# Reading a nanobody interface, mutation by mutation

The target is the protein annotated as KWG Leptospira from Roseburia faecis, or possibly one domain of it.

Target sequence: MVIKAKYDDAYSFSDGLAKVRHGNKVQYINQAGKVKISKKIKNDDSDYMDFSEGLASFYQKNKFGYIDKKGKTAFILNASVTYADDFYEGMSIVYDKKGKIGYINNKGKIVIQPKYTDASIFQEGLAYVKVKNKYGFINKKGKTVVKPVYDRVSMFCNGLAYVEKNGKAFYIDKTGKKAIVLP

Its binding site spans strands and loops, mixing aromatic rings and methionines with charged side chains. The binder is a nanobody whose three variable loops, CDR1 to CDR3, all reach this surface.

Starting design: QVQLQESGGGLVQAGGSLRLSCAASGNLSNVLMMGWYRQAPGKERELVAGIFILGATQYADSVKGRFTISRDNAKNTVYLQMNSLKPEDTAVYYCAVRGRAAYVRESDHYYWGQGTQVTVSS

Predicted starting complex, target first:
């Protein structure tokens, strides 16, 4: 299937659609190569992202918003949002004008107000966040699950996260307890 | 890994202009933002200007109206045009690339250039 041959740029499939670029258009094609959504880009001040969880973020007229898989605008975010990412586990990372990070739900409502200097996507119900130069973990309601005491962390995968504190590295479980490594 | 090549720094008199350039290479598939930070002696490194993957720009209040960030996506290069320079703009300027959170499993997902000195004399 010769998808890339007729497009300026082509991207991986995500959520059943692949973003492609052709001239001044961004299009989303299905696995048969059929165009399902076509959007005209007006100069350099607009672009569109891949679909995730039924929504794709876009930037236009100095605002971020999301389109659904029918190409219709689902919601437009407040102009204070300077970046809005893909959705993972029903949550998307947003940045404010000061570069602080918070999260919105799939209806565009801010669930966790921008206040973190670094943060991850949600995975296994938790996201790491940086508070006063240390990392901890929050749940999807923004409640602290692991206090911010770590110098470096990973996201949770298979119930464990890598953490570093005072030059020592180990794994913790989703309650924050040091995990026993089995052979 | 991302590698950054900075250029364009130097000495300039107050009121003058400089243009910084930063070419990025390596694995750029998951870049969130490219931009410029600066650090004066004894100060914390601070954001000067950034351009996000979708085109939104961000500027420190102290440089708005004087500095302009732009990019050439074909060359993976960002530029910082610095006009109406003041002695207070004297600092080491660092190019930075920040990766998207979705594609960075561990914390600390910035790549930094070596820095280029900008000195604004009165």
């Amino acid at each position: 299937m010769v998808i890339k041959a007729k497009y300026d740029d082509a991207y991986s499939f995500s959520d059943g659609l692949a973003k492609v670029r052709h001239g001044n258009k961004v299009q989303y094609i299905n696995q048969a190569g059929k165009v399902k959504i076509s959007k005209k880009i007006k100069n350099d001040d607009s672009d569109y992202m891949d679909f995730s969880e039924g929504l794709a973020s876009f930037y236009q007229k100095n605002k971020f918003g999301y389109i659904d898989k029918k190409g219709k605008t689902a919601f437009i975010l407040n102009a204070s949002v300077t970046y809005a990412d893909d959705f993972y586990e029903g949550m998307s990372i947003v940045y404010d004008k000061k570069g602080k990070i918070g999260y919105i739900n799939n209806k565009g409502k801010i669930v966790i107000q921008p206040k973190y200097t670094d943060a991850s996507i949600f995975q296994e119900g938790l996201a790491y966040v940086k508070v006063k130069n240390k990392y901890g973990f929050i749940n999807k309601k923004g409640k602290t699950v692991v206090k911010p005491v770590y110098d470096r962390v990973s996201m949770f995968c298979n119930g464990l996260a890598y953490v570093e504190k005072n030059g020592k590295a180990f794994y913790i479980d989703k309650t924050g307890k040091k995990a026993i490594v089995l052979p | 890994q991302v590698q950054l090549q900075e250029s364009g720094g130097g000495l300039v008199q107050a009121g003058g202009s400089l243009r910084l350039s930063c070419a990025a290479s390596g694995n750029l598939s998951n870049v969130l933002m490219m931009g410029w930070y600066r650090q004066a002696p004894g100060k914390e490194r601070e954001l000067v200007a950034g351009i996000f993957i979708l085109g939104a720009t961000q500027y420190a209040d102290s440089v708005k109206g004087r500095f302009t960030i732009s990019r050439d996506n074909a060359k993976n290069t960002v530029y910082l045009q610095m006009n109406s320079l003041k002695p207070e703009d004297t600092a080491v300027y660092y190019c930075a690339v920040r990766g998207r959170a979705a594609y960075v499993r561990e914390s600390d997902h910035y790549y930094w250039g070596q820095g280029t000195q900008v000195t604004v004399s009165s």

All structures and binding effects described here are computed, not measured. Numbering runs sequentially along each chain, without an antibody scheme, and each round mutates the best design so far.

## CDR2 and the aromatic patch

Round 1. The binder's Leu54 rests against the target's Asp47, Met49, Tyr59 and Phe64, and its Ala56 shares the last two. What happens with L54Y and A56L?

Prediction: The variant is predicted to bind worse and is set aside. Tyr54 trades the target's Tyr59 for Tyr83, while Leu56 trades Phe64 for Thr82. Added bulk may shift the loop, though neither mutation can be blamed alone.

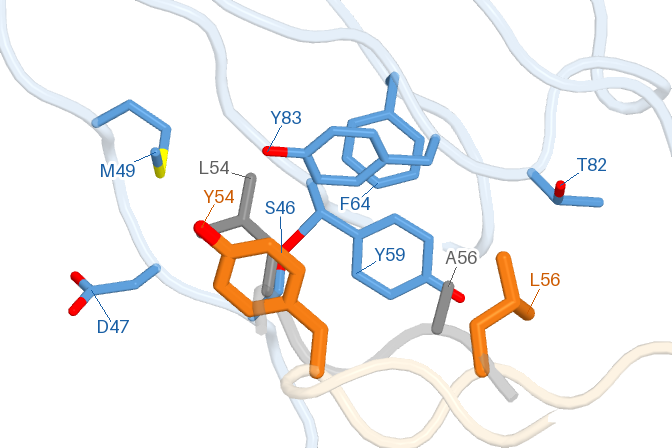
L54Y and A56L near the target's Met49, Tyr59, Phe64 and Tyr83, with old side chains gray, new ones orange and target residues blue. In every panel, a dashed line is a polar contact in that particular model; the text goes by what most predictions agree on, which may be fewer bonds.

## CDR3 from Asp85 to Met155 of the target

Round 2. The binder's Arg100 forms salt bridges with the target's Asp85 and Asp86. How does R100K fare?

Prediction: It is predicted to be neutral, and arginine stays. Lysine keeps the charge but finds no steady partner, suggesting that these bridges contribute little overall.

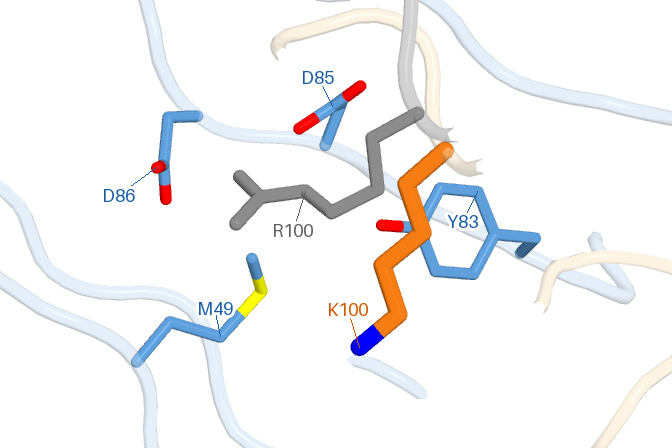
R100K with the target's Asp85 and Asp86.

Round 3. The binder's Arg105 hydrogen-bonds to the target's Gln123 and lies against Met155, pairing backbones with it. Tyr110 of the binder has no steady contact. What do R105Y and Y110D bring?

Prediction: A predicted gain, and both are carried forward. Tyr105 gives up Gln123 but covers the target's Ser154, Met155 and Cys157, adding another hydrogen bond to the Met155 backbone. Asp110 has no lasting partner, and the binder's Arg98 loses its salt bridge to the target's Asp118. The ring's broader packing is a plausible cause, but the two mutations are not separated.

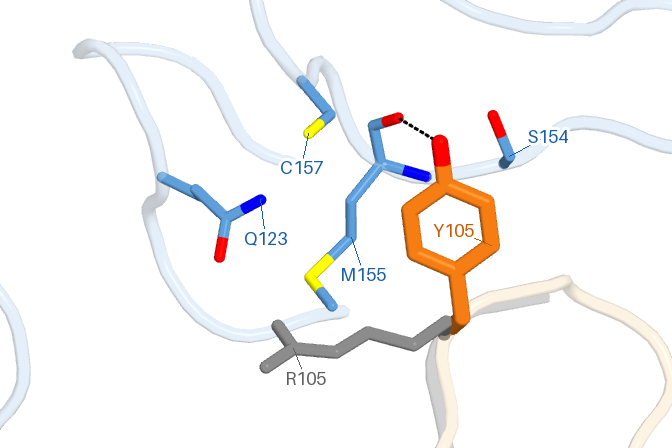
R105Y among the target's Gln123, Ser154, Met155 and Cys157.

## The target's Tyr59 patch and Val153 strand

Round 4. The binder's Ala56 touches the target's Tyr59 and Phe64. What if A56Y brings a third ring to this pair?

Prediction: The mutation is predicted to be deleterious and is dropped. Tyr56 keeps both neighbours and reaches Thr82, but the binder's Phe52 and Arg98 lose the target's Tyr95. Accommodating a large residue here probably disturbs the fit elsewhere.

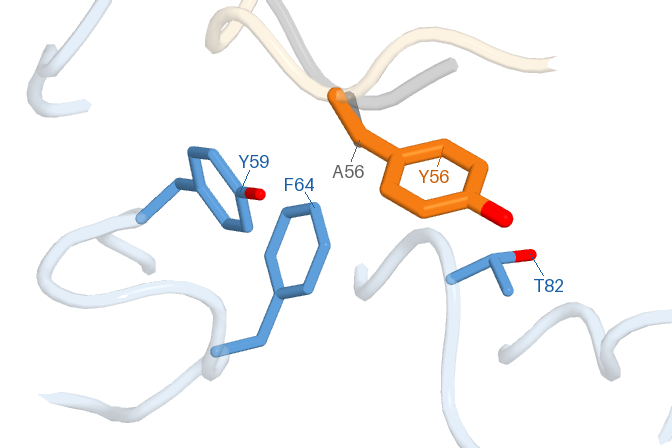
A56Y beside the target's Tyr59, Phe64 and Thr82.

Round 5. The binder's Ser107 nestles against the target's Tyr128, Tyr135 and Val153, with hydrogen bonds to Tyr128 and the Val153 backbone. What follows from S107K?

Prediction: This design is predicted to bind more weakly, so serine remains. Lysine only grazes the target's Arg152 and Tyr162, and the binder's Tyr105 loses its packing and backbone pairing with Met155. The long side chain seems not to fit where serine sits.

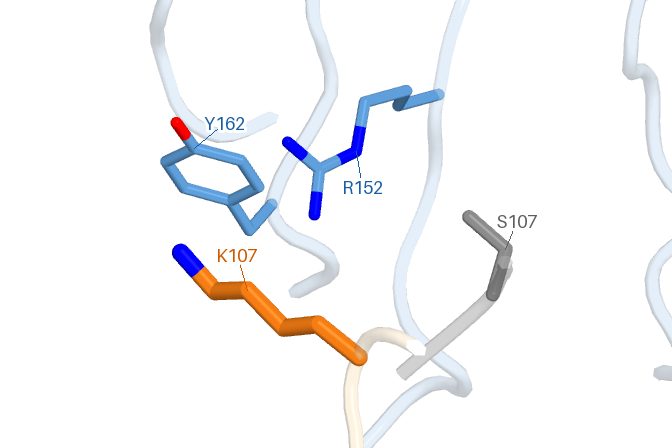
S107K near the target's Arg152 and Tyr162, with the old binder laid onto the new pose.

Round 6. The binder's Gly55 just brushes the target's Tyr59, while its Ser107 holds the Val153 backbone. How about G55R with S107N?

Prediction: The pair gives a predicted loss and is not kept. Arg55 meets the target's Asp44. Asn107 retains one hydrogen bond to Val153 but loses the backbone pairing and Tyr128. A looser hold on this strand may be responsible, although G55R could contribute.

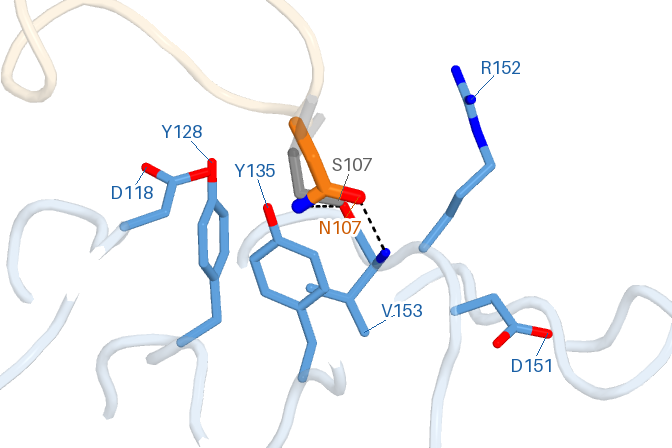
S107N with the target's Tyr128, Tyr135, Arg152 and Val153.

Round 7. The binder's Leu54 lies on the aromatic patch, Gly55 skims its edge, and Tyr105 covers the target's Met155 loop. What comes of L54W, G55Y and Y105R?

Prediction: Together they are predicted to be deleterious, and none is retained. Trp54 exchanges the target's Tyr59 for Tyr83, Tyr55 makes no steady contact, and Arg105 holds only Met155. Both extra bulk in CDR2 and reduced packing in CDR3 may count.

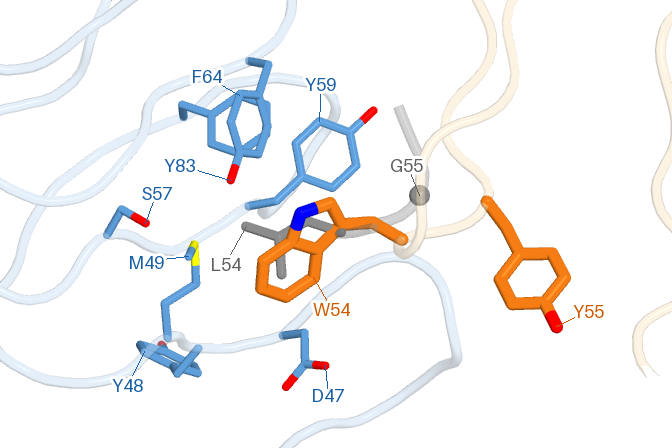
L54W and G55Y near the target's Met49, Tyr59, Phe64 and Tyr83.

## Around the target's Tyr83 and Tyr95

Round 8. The binder's Ile53 leans on the target's Tyr83. Does I53H change anything?

Prediction: Predicted binding is about the same, and isoleucine stays. Histidine leans on the same ring, and contacts gained and lost elsewhere may offset each other.

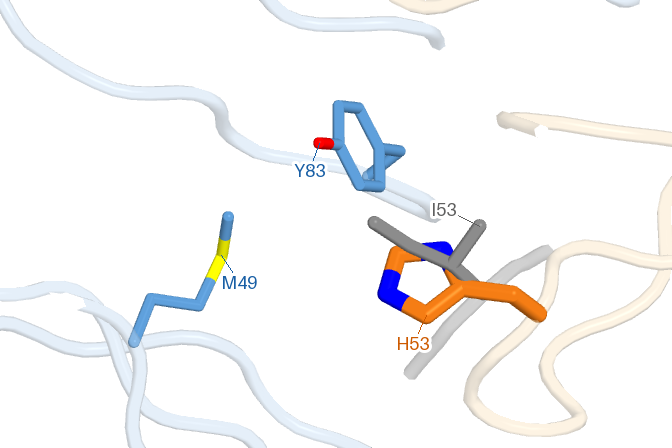
I53H beside the target's Met49 and Tyr83.

Round 9. In the binder, Arg98 hydrogen-bonds to the target's Tyr95, Arg100 pairs with Asp85 and Asp86, and Ser107 grips Val153. What do R98V, R100W and S107V do together?

Prediction: The variant is predicted to bind far worse and is discarded. It cannot be placed reliably on the target, so contacts offer no explanation. Replacing three polar side chains with hydrophobic ones may remove bonds that orient CDR3.

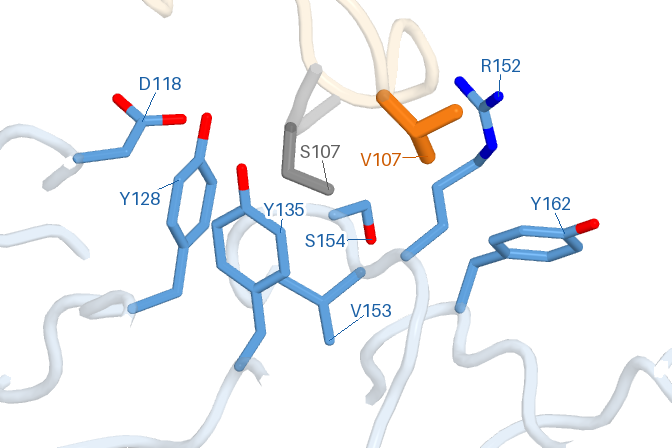
S107V near the target's Tyr128, Tyr135 and Val153, with the variant laid onto the earlier design's pose.

Round 10. The binder's Ala56 still sits against the target's Tyr59 and Phe64. What is the effect of A56S?

Prediction: The design is predicted to bind more tightly and becomes the best design so far. Serine keeps both rings and hydrogen-bonds to the target's Thr82 backbone, while the binder's Gln58 gains a bond to the Asp96 backbone. A hydroxyl apparently adds a bond without the bulk of leucine or tyrosine.

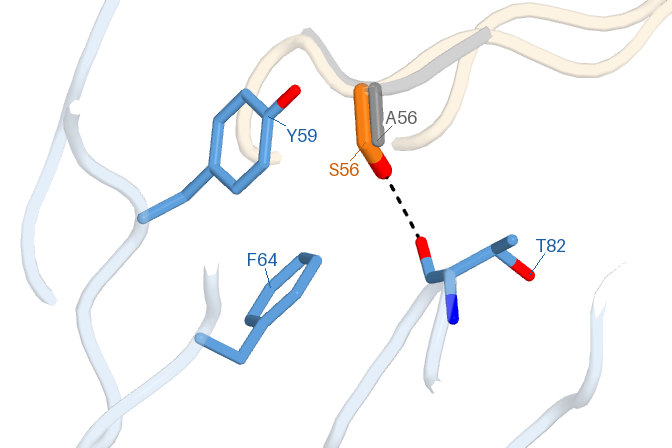
A56S with the target's Tyr59, Phe64 and Thr82.

Round 11. The binder's Gln58 hydrogen-bonds to the target's backbone at Asp96 and Lys97. Where does Q58L lead?

Prediction: It is predicted to be beneficial and is kept. Leucine loses both bonds and only skims the target's Thr82, Asp96, Lys97 and Gly99. The contacts do not explain this gain.

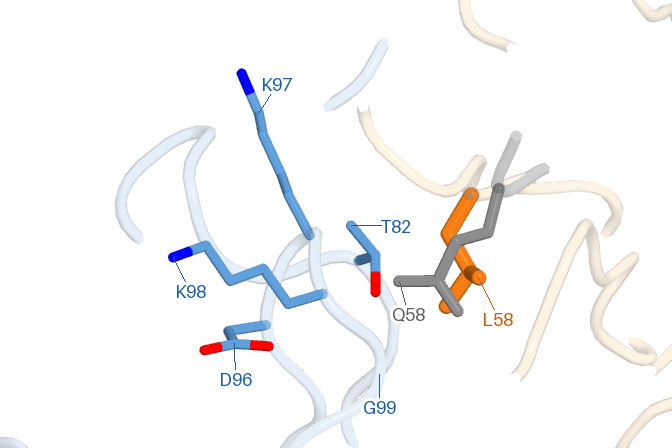
Q58L near the target's Thr82, Asp96, Lys97 and Gly99.

## The target's Arg152 strand and Tyr83

Round 12. The binder's Arg98 hydrogen-bonds to the target's Tyr95 and the Thr117 backbone, and its Ser107 remains against Val153. What happens with R98H and S107D?

Prediction: A predicted loss, so both are dropped. His98 has no steady partner, Asp107 scarcely reaches the target's Arg152, and the binder's Tyr105 loses its hydrogen bonds to Met155. A charge may be hard to bury at position 107, though losing Arg98 could also matter.

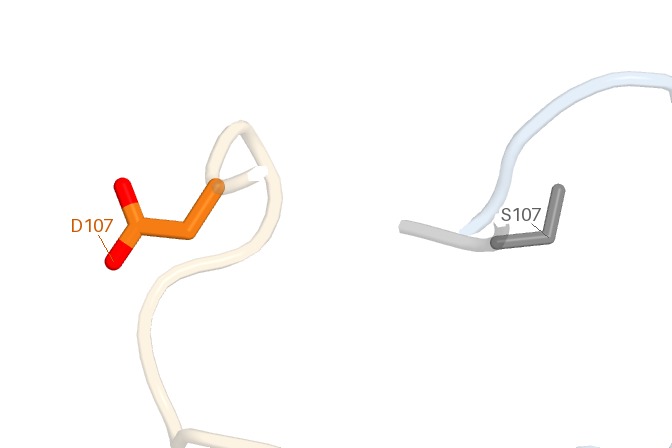
S107D with the old binder laid onto the new pose and no target residue close enough to draw.

Round 13. In the binder, Ile53 touches the target's Tyr83, Gly99 has no steady contact, and Glu106 forms a salt bridge with Arg152 while contacting Ser154 and Tyr128. How do I53H, G99L and E106F fare?

Prediction: The combination is predicted to bind better, and all three are carried forward. Phe106 gives up the salt bridge and lies against the target's Arg152, Ser154 and Tyr162. His53 touches Met49 and hydrogen-bonds to Tyr83, while Leu99 finds no lasting partner. Aromatic packing may outweigh the lost charge pair, but credit cannot be assigned, and I53H alone is predicted to be neutral.

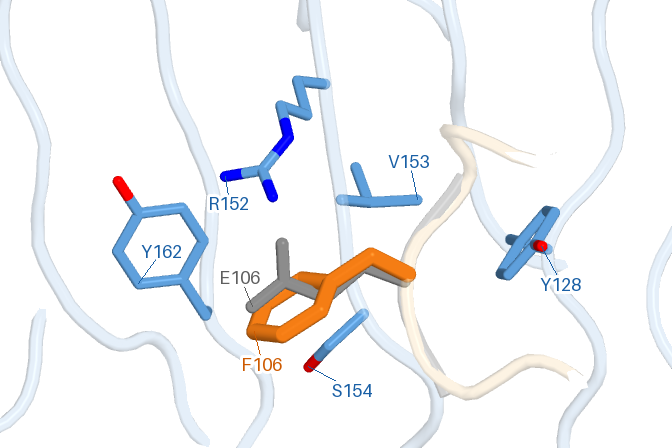
E106F among the target's Tyr128, Arg152, Ser154 and Tyr162.

Round 14. The binder's Leu32 and Phe52 both press on the target's Tyr83 and Tyr95, with Phe52 also reaching Thr82. Its Ser107 bonds twice to the Val153 backbone. What about L32Q, F52L and S107A?

Prediction: The result is a large predicted loss, and none is kept. Gln32 adds a hydrogen bond to Tyr95, Leu52 loses Thr82, and Ala107 keeps the backbone pairing but lacks the hydroxyl's bond. The binder's His53 and Arg98 also lose bonds to Tyr83 and Asp118, respectively. Several small disruptions may add up.

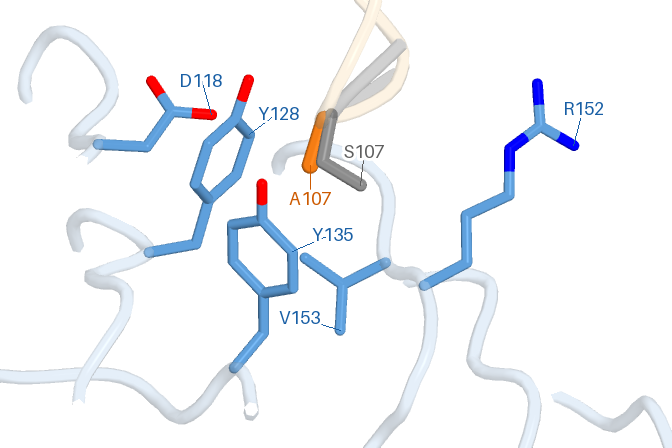
S107A with the target's Tyr128, Tyr135 and Val153.

## CDR3 beside the target's Tyr88

Round 15. The binder's Ala102 contacts the target's Tyr88 and Ile121. What does A102S do?

Prediction: It is predicted to be neutral, and alanine stays. Serine keeps Tyr88 but loses Ile121, suggesting that the latter contact is minor.

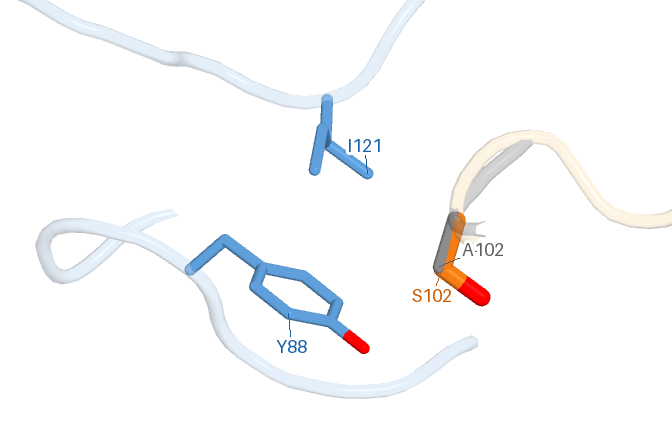
A102S beside the target's Tyr88 and Ile121.

## The whole interface

The overall best design comes from round 13 and carries I53H, A56S, Q58L, G99L, R105Y, E106F and Y110D. It is predicted to bind far better than the start, with a confidently modelled interface.

Final design: QVQLQESGGGLVQAGGSLRLSCAASGNLSNVLMMGWYRQAPGKERELVAGIFHLGSTLYADSVKGRFTISRDNAKNTVYLQMNSLKPEDTAVYYCAVRLRAAYVYFSDHDYWGQGTQVTVSS

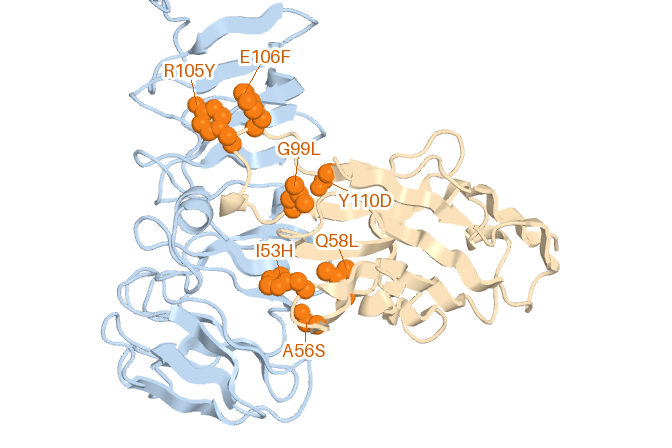
The final complex, with the target pale blue, the binder pale orange and side chains that differ from the start as orange spheres.

What does this target want from a binder? On its aromatic patch, the predictions favor designs with hydrophobic Leu32, Phe52 and Leu54, and a small hydrogen-bonding serine at binder position 56. Leucine is preferred to glutamine at 58, for unclear reasons.

In CDR3, they favor Ser107 against the target's Val153 backbone, with Arg98 reaching Tyr95 and Asp118. Aromatic rings at binder positions 105 and 106 are favored too, though tested only alongside other mutations. The salt bridges of the binder's Arg100 appear dispensable.

The predictions argue against bulk at binder position 56 and, less certainly, at 54. Above all, they favor leaving Ser107 alone: every variant that replaces it is predicted to bind worse, although only S107K tests that position by itself.